# Substitutions in a nanobody against sesame RPP13-like protein 3

The starting design is a 115-residue nanobody that sits against a largely helical surface of disease resistance RPP13-like protein 3 from Sesamum, mainly through CDR2. All structures and binding effects described here are computed, and none has been measured.

Target sequence, possibly a single domain: MGGIGKSTLPREVYNHVDVAARFECRAWAAVSREFNPKEIIKSLMLQLLDREEKREMLEIMEKSDLQNVKNMLHQQLQGKRYFIVLDDVWQEEAWESLTGAFPDEEAYIEM

Starting nanobody: QVQLVESGGALVQPGGSLRLSCAASGFTVRGRNARWYRQAPGKEREWVAGMYPKWLVNSYEDSVKGRFTISRDDARNTVYLQMNSLKPEDTAVYYCNVEYDRDYWGQGTQVTVSS

Backbone model:
């Protein structure tokens, strides 16, 4: 099961036991008016990684352009059932900037 | 015994090319983070390029992007830095760093770009 769509999803649905049971990893990024794709990906990665992985990721991201950062998220999600929320994304431009960051397989992305 | 040995540093004219090698023994470089640093006379050592296999990321300092390429040959257990369109400001001792159970460093190899 997978899909990409725009939605205003309550936090209670995201935290529901059925979502936790179906997906290996979950992450929620709140998108502000000051949209920054590297910061969105950083926020997601911080939720998906353990402590040692976080330290390494932050070091690499400081020295990486957006495409490399998108590749990092793609690699982290590759082959996993994931449930990602991009809260309050109203602009098609915002979603387009994240093109390539999300593997097109056993996945659910809610916007 | 773990060892990294750099080679390939030379005197070249501006616009020339060099390939630096970093041969590892005592461990396998496959899958390990590898980096190149350089230190010019009178300057602090600076990061030049990094290879991060877990993330499929190669990253470069802005001043070398498009001119330098980091790579690896698993059969030779060697990390490379291909340097093209060399400039006098690239003159430095170049150091290889490979991450295994700790950070290992080579002795450095001198690159001099001068007419």
């Amino acid at each position: 099961m997978g899909g990409i769509g725009k939605s205003t999803l309550p936090r209670e649905v995201y935290n529901h036991v059925d979502v936790a049971a179906r997906f290996e990893c979950r992450a929620w990024a709140a998108v502000s008016r000051e949209f920054n794709p590297k910061e969105i990906i950083k926020s997601l990665m911080l939720q998906l990684l353990d402590r040692e992985e976080k330290r390494e990721m932050l070091e690499i991201m400081e020295k990486s352009d957006l495409q490399n950062v998108k590749n990092m998220l793609h690699q982290q999600l590759q082959g996993k059932r994931y449930f990602i929320v991009l809260d309050d994304v109203w602009q098609e431009e915002a979603w387009e900037s994240l093109t390539g960051a999300f593997p097109d397989e056993e996945a659910y992305i809610e916007m | 015994q773990v060892q990294l040995v750099e080679s390939g540093g030379a005197l070249v004219q501006p616009g020339g090319s060099l390939r630096l090698s970093c041969a590892a023994s005592g461990f396998t470089v496959r899958g390990r983070n590898a980096r190149w640093y350089r230190q010019a006379p009178g300057k602090e050592r600076e990061w030049v390029a990094g290879m991060y296999p877990k993330w499929l990321v190669n990253s470069y300092e802005d001043s070398v992007k498009g001119r330098f390429t980091i790579s690896r040959d698993d059969a030779r257990n060697t990390v490379y830095l291909q340097m093209n369109s060399l400039k006098p400001e690239d003159t430095a001792v170049y150091y290889c760093n490979v991450e295994y159970d700790r950070d290992y460093w080579g002795q450095g190899t001198q690159v001099t770009v001068s007419s």

Numbering is sequential along each chain rather than by an antibody scheme, and residues belong to the nanobody unless marked as the target's.

In CDR2, W55 lies on a hydrophobic patch formed by target M45, L49, I60 and M72. Y52, L56 and V57 rest against target I60, Q75 and N68, respectively. K54 forms a salt bridge with target E53, while N58 and S59 add hydrogen bonds. Framework W47 leans on target K63. Target E56 hydrogen-bonds with N33 of CDR1 but lies near the like-charged E99 of CDR3.

Each step modifies the reference, meaning the best design so far.

## Step 1: L56->T/N58->T/E99->D

L56 contacts target Q75, N58 makes a backbone hydrogen bond with target N68, and E99 neighbours target E56. Predicted binding is essentially unchanged, and the starting design remains the reference. Both threonines only graze their partners, and aspartate preserves the negative charge near target E56, so any repulsion probably persists.

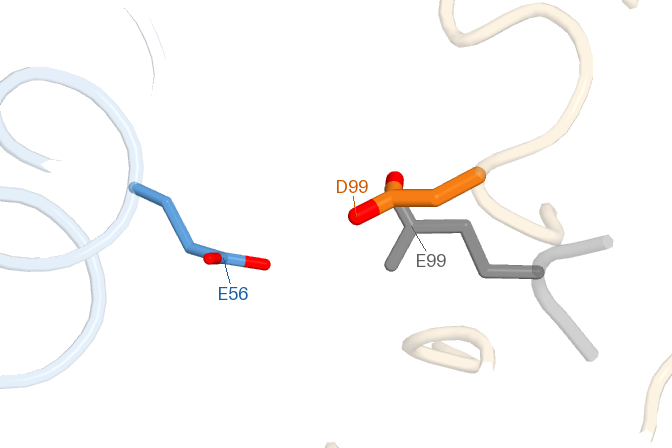
E99->D beside target E56, with the old side chain gray, the new one orange and target residues blue. In every panel, a dashed line is a polar contact in that particular model; the text counts only contacts that most of the models share.

## Step 2: W55->Y/L56->G/N58->T

W55 covers the hydrophobic patch, while L56 and N58 meet target Q75 and N68. Predicted affinity falls, and the substitutions are dropped. The variant cannot be placed reliably, so contacts offer no explanation. Glycine may loosen CDR2, but no single substitution can be blamed.

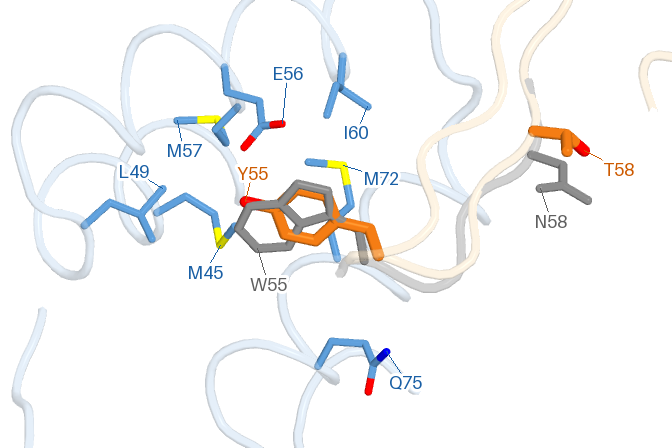
W55->Y/N58->T with target residues including M45, L49, I60 and M72.

## Step 3: N33->G/L56->H/V57->I

N33 hydrogen-bonds to target E56, and L56 and V57 touch target Q75 and N68. The modelled interaction gets stronger, making this variant the reference.

I57 reaches target I60 and M72, whereas G33 and H56 make only glancing contact. Y52 gains packing against target E56 and a hydrogen bond to target E59. E99 no longer sits near target E56, although R35 approaches the like-charged target R55. Isoleucine's extra carbon plausibly improves hydrophobic packing, though its effect is not isolated.

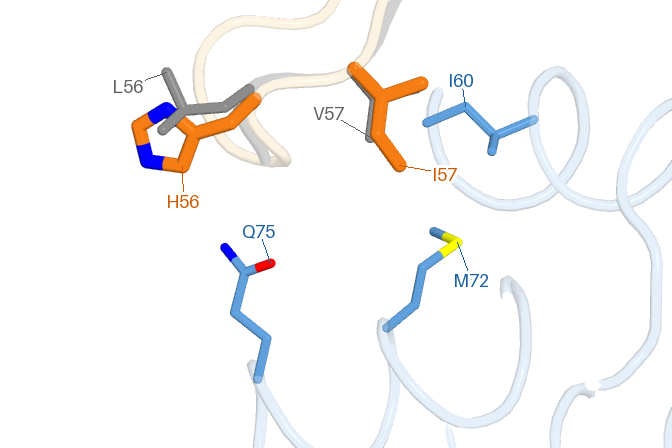
V57->I/L56->H near target I60, M72 and Q75, with the old binder overlaid on the new pose.

## Step 4: G33->S/Y52->E

G33 grazes target E56, while Y52 lies against target E56 and I60 and hydrogen-bonds to target E59. Predicted binding is much weaker, and the reference stands. No dependable pose emerges. A likely cause is the exchange of an aromatic ring for a negative charge beside acidic target residues.

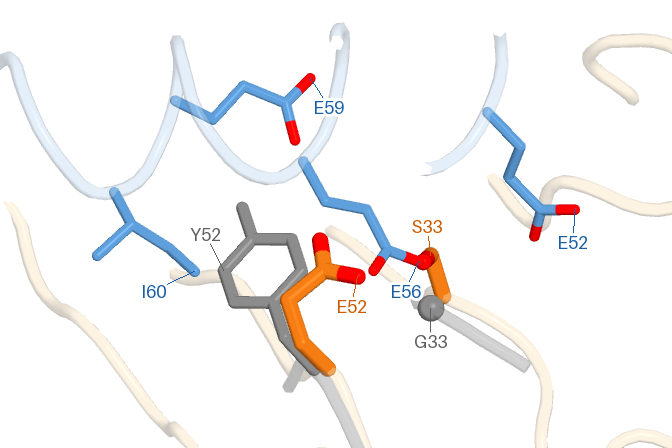
Y52->E/G33->S overlaid on the earlier pose, with target E52, E56, E59 and I60.

## Step 5: G33->H/R35->W/W55->K

G33 borders target E56, and R35 of CDR1 contacts target R55 and forms a salt bridge with target E59. W55 occupies the hydrophobic patch and hydrogen-bonds to target E56. The combination is predicted to impair binding severely and is discarded. Its placement is uncertain, but charged lysine probably suits the patch poorly, and the larger CDR1 residues may crowd the interface.

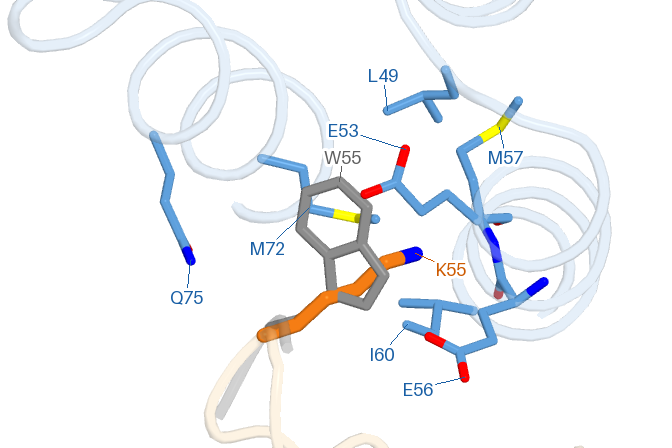
W55->K overlaid on the earlier pose, among target residues including L49, I60 and M72.

## Step 6: R35->D/K54->R/N58->Q

R35 pairs with target E59 but lies close to target R55. K54 pairs with target E53 and hydrogen-bonds with target Q75 and Q76, while N58 now lacks a consistent partner. Predicted affinity rises, and all three substitutions are carried forward.

The pose shifts. D35 forms a salt bridge with target K63, R54 retains target E53 and Q76, and Q58 makes a backbone hydrogen bond with target N68. H56, I57 and S59 gain contacts with target Q75, N68 and S64, respectively. Y52 loses target E56 and E59, and W55 loses its hydrogen bond. Better charge matching at position 35 may favor this arrangement, although the contributions cannot be separated.

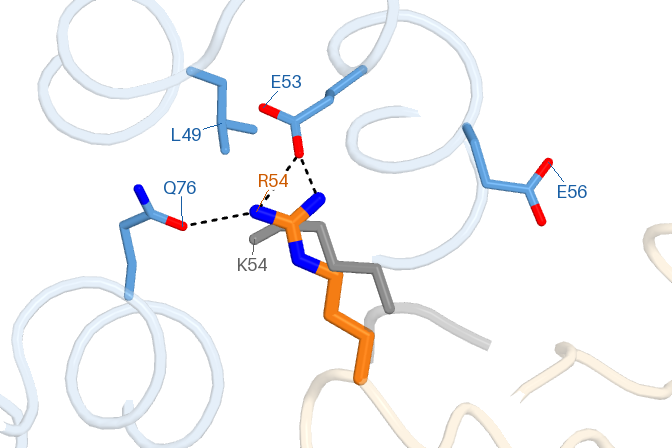
K54->R with target L49, E53, E56 and Q76.

## Step 7: G31->D/I57->V/D103->N

I57 rests on target N68 and M72, whereas G31 in CDR1 and D103 in CDR3 make no lasting contact. The modelled interaction gets weaker, so the reference is retained. V57 keeps target N68 but loses target M72, and the other two positions stay unengaged. Reduced packing by the smaller valine is the simplest interpretation.

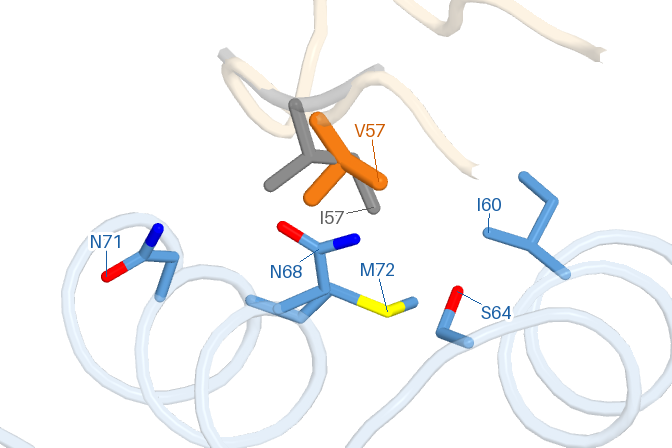
I57->V with target I60, S64, N68, N71 and M72.

## Step 8: D35->Y/Y52->L/I57->Y

D35 pairs with target K63, Y52 touches target I60, and I57 meets target N68 and M72. Predicted affinity falls sharply, and none of the changes is kept. With no trustworthy pose, the cause is uncertain, but removal of the salt bridge and excess bulk at position 57 are both candidates.

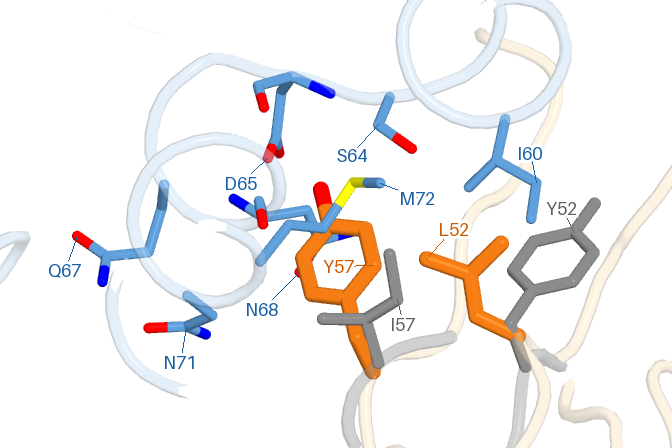
I57->Y/Y52->L overlaid on the earlier pose, near target I60, N68 and M72.

## Step 9: H56->N/I57->V

H56 both packs against and hydrogen-bonds to target Q75, and I57 spans target N68 and M72. The pair is predicted to diminish binding and is set aside. N56 only brushes target Q75, and V57 again loses target M72. Both smaller side chains appear to cover this helix less fully.

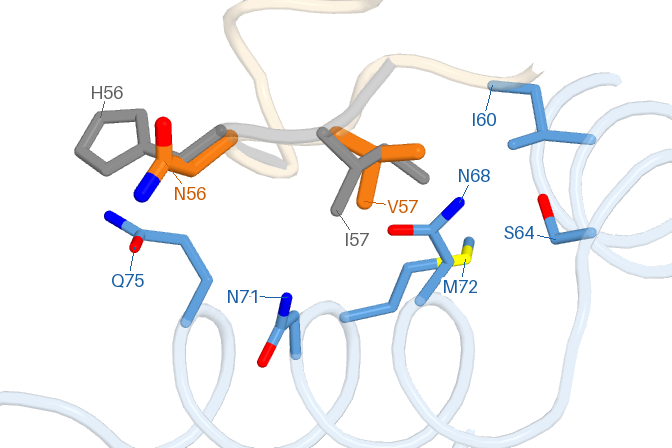
I57->V/H56->N with target residues including N68, M72 and Q75.

## Step 10: D35->G/H56->N

D35 and H56 engage target K63 and Q75, respectively. Predicted binding is far weaker, leaving the reference in place, and the variant has no well-defined pose. Because H56->N accompanies a smaller loss in step 9, the comparison suggests that the D35 salt bridge matters considerably.

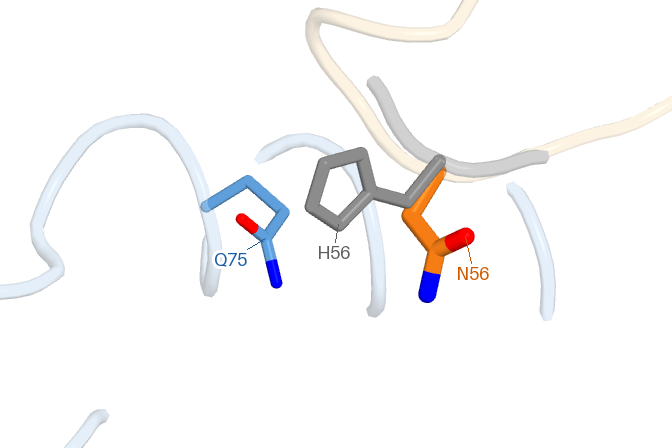
H56->N beside target Q75.

## Step 11: D35->T/S59->R

D35 pairs with target K63, and S59 hydrogen-bonds to target S64 and N68. The modelled interaction gets much weaker, and the variant is dropped. Its contacts cannot be assigned reliably. Removing a negative charge and adding a bulky positive one probably both disfavor the region around target K63.

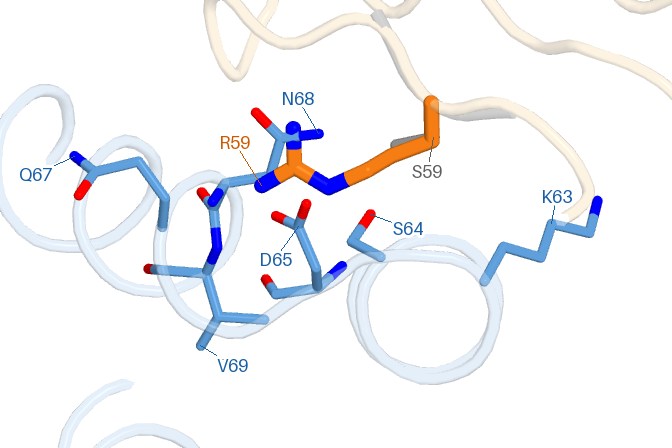
S59->R overlaid on the earlier pose, near target K63, S64, D65 and N68.

## Step 12: G33->N/W55->Y

G33 has no stable partner, and W55 contacts target M45, L49, M57, M72 and Q76. These substitutions are predicted to boost binding, and both enter the reference.

N33, the starting residue, regains its hydrogen bond to target E56. Y55 settles on target M45, I60 and M72, while R54 adds packing against target E53 and a salt bridge with target E56. The gain may come from these polar contacts, with tyrosine still covering the patch. W55->Y also appears in step 2, so that loss likely reflects the accompanying substitutions or the earlier background.

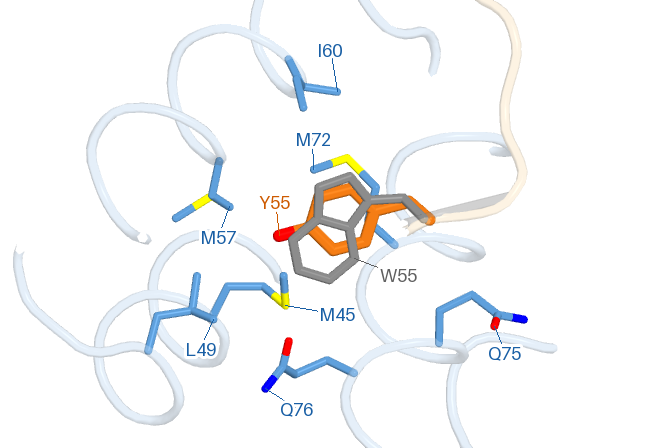
W55->Y with target residues including M45, L49, I60 and M72.

## Step 13: R54->M/Y55->R/S59->G

R54 bridges target E53 and E56, Y55 covers the hydrophobic patch, and S59 bonds to target S64 and N68. Predicted affinity falls steeply, and the reference is unchanged. No pose is credible, but methionine cannot form salt bridges, arginine brings charge to the patch and glycine lacks a hydroxyl, so each could contribute.

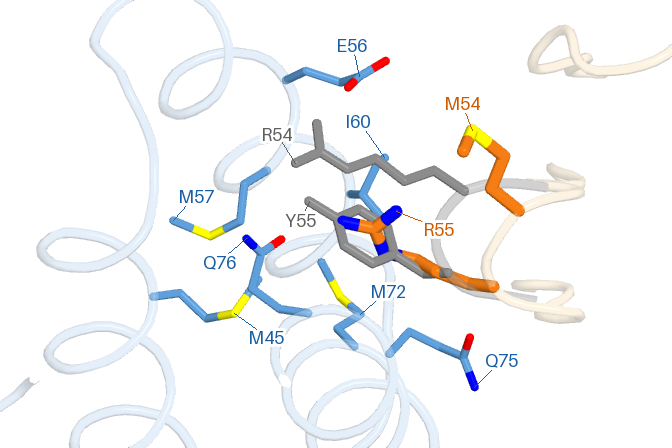
Y55->R/R54->M overlaid on the earlier pose, near target M45, E56, I60 and M72.

## Step 14: N33->K/Y55->R/S59->L

N33 bonds to target E56, Y55 lies on the patch, and S59 bonds to target S64 and N68. The set is predicted to diminish binding greatly and is not adopted. As with the other variants carrying a positive charge at position 55, the pose is unresolved, which suggests that the patch disfavors charge. Losing the serine hydroxyl may add to the cost.

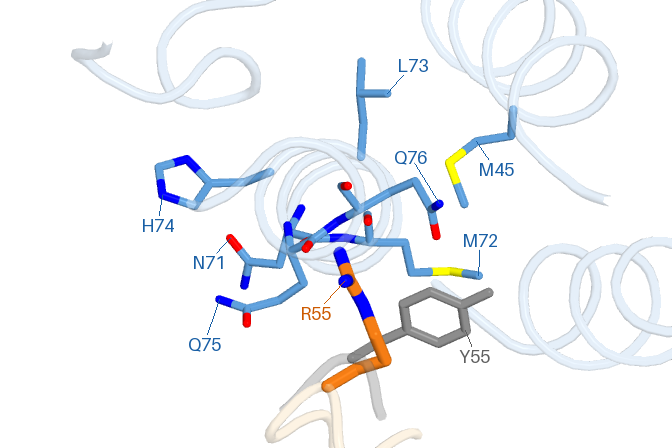
Y55->R overlaid on the earlier pose, near target M45, M72, Q75 and Q76.

## Step 15: Y52->F/H56->G/I57->V

Y52 touches target I60, H56 engages target Q75, and I57 contacts target N68 and M72. Predicted binding is much weaker, so the reference holds. F52 still meets target I60, but G56 loses target Q75 and V57 loses target M72. S59 gains a hydrogen bond to the backbone of target K63. Thinner packing at positions 56 and 57 seems the likeliest cause.

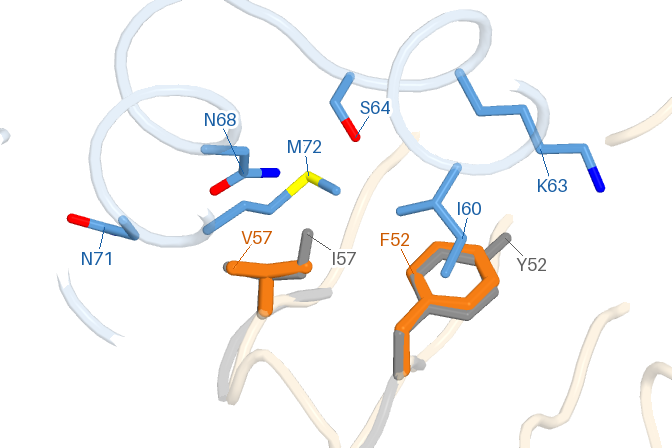
I57->V/Y52->F with target residues including I60, K63, N68 and M72.

## Step 16: Y55->F/H56->R/I57->V

Y55 rests on target M45, I60 and M72, H56 on target Q75, and I57 on target N68 and M72. The changes are predicted to impair binding severely and are rejected.

F55 trades target I60 for target M57, and R56 keeps a hydrogen bond to target Q75 without the packing. V57 retains both partners here, and Y37 gains a hydrogen bond to target K63. These modest differences do not readily explain so large a loss.

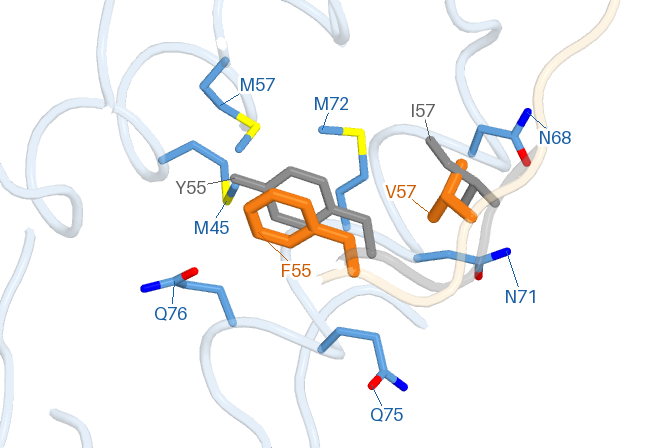
Y55->F/I57->V with target residues including M45, M57, N68 and M72.

## The resulting design

The best design overall comes from step 12, and its predicted binding is far stronger than that of the start, with a confidently modelled interface. It carries R35->D/K54->R/W55->Y/L56->H/V57->I/N58->Q, with position 33 back at asparagine.

Final nanobody: QVQLVESGGALVQPGGSLRLSCAASGFTVRGRNADWYRQAPGKEREWVAGMYPRYHIQSYEDSVKGRFTISRDDARNTVYLQMNSLKPEDTAVYYCNVEYDRDYWGQGTQVTVSS

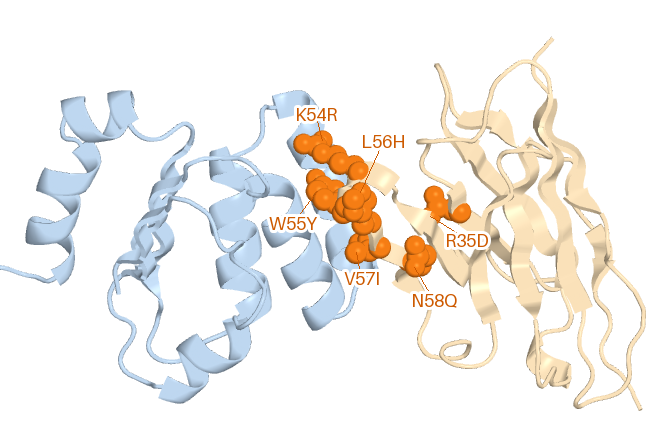
The whole final complex, with the target pale blue, the binder pale orange and side chains that differ from the start as orange spheres.

## What the target favors

The predictions favor a CDR2-centred interface with a hydrophobic core and matched charges around it, although every step combines substitutions, so individual preferences are inferred. The core uses aromatic residues at positions 52 and 55, both tyrosine in the best design, against the target's M45, I60 and M72 patch. Isoleucine at 57 covers target N68 and M72, and histidine at 56 offers target Q75 both packing and a hydrogen bond.

Around this core, the models favor aspartate at 35 opposite target K63 and arginine at 54 opposite target E53 and E56. Neutral polar N33, Q58 and S59 supply hydrogen bonds. In the framework, W47 rests on target K63 and K65 pairs with target D65.

Changes that accompany weaker predicted binding, and are best avoided, include charge at 52 or 55, glycine or asparagine at 56, valine or tyrosine in place of I57, and loss of D35 or S59.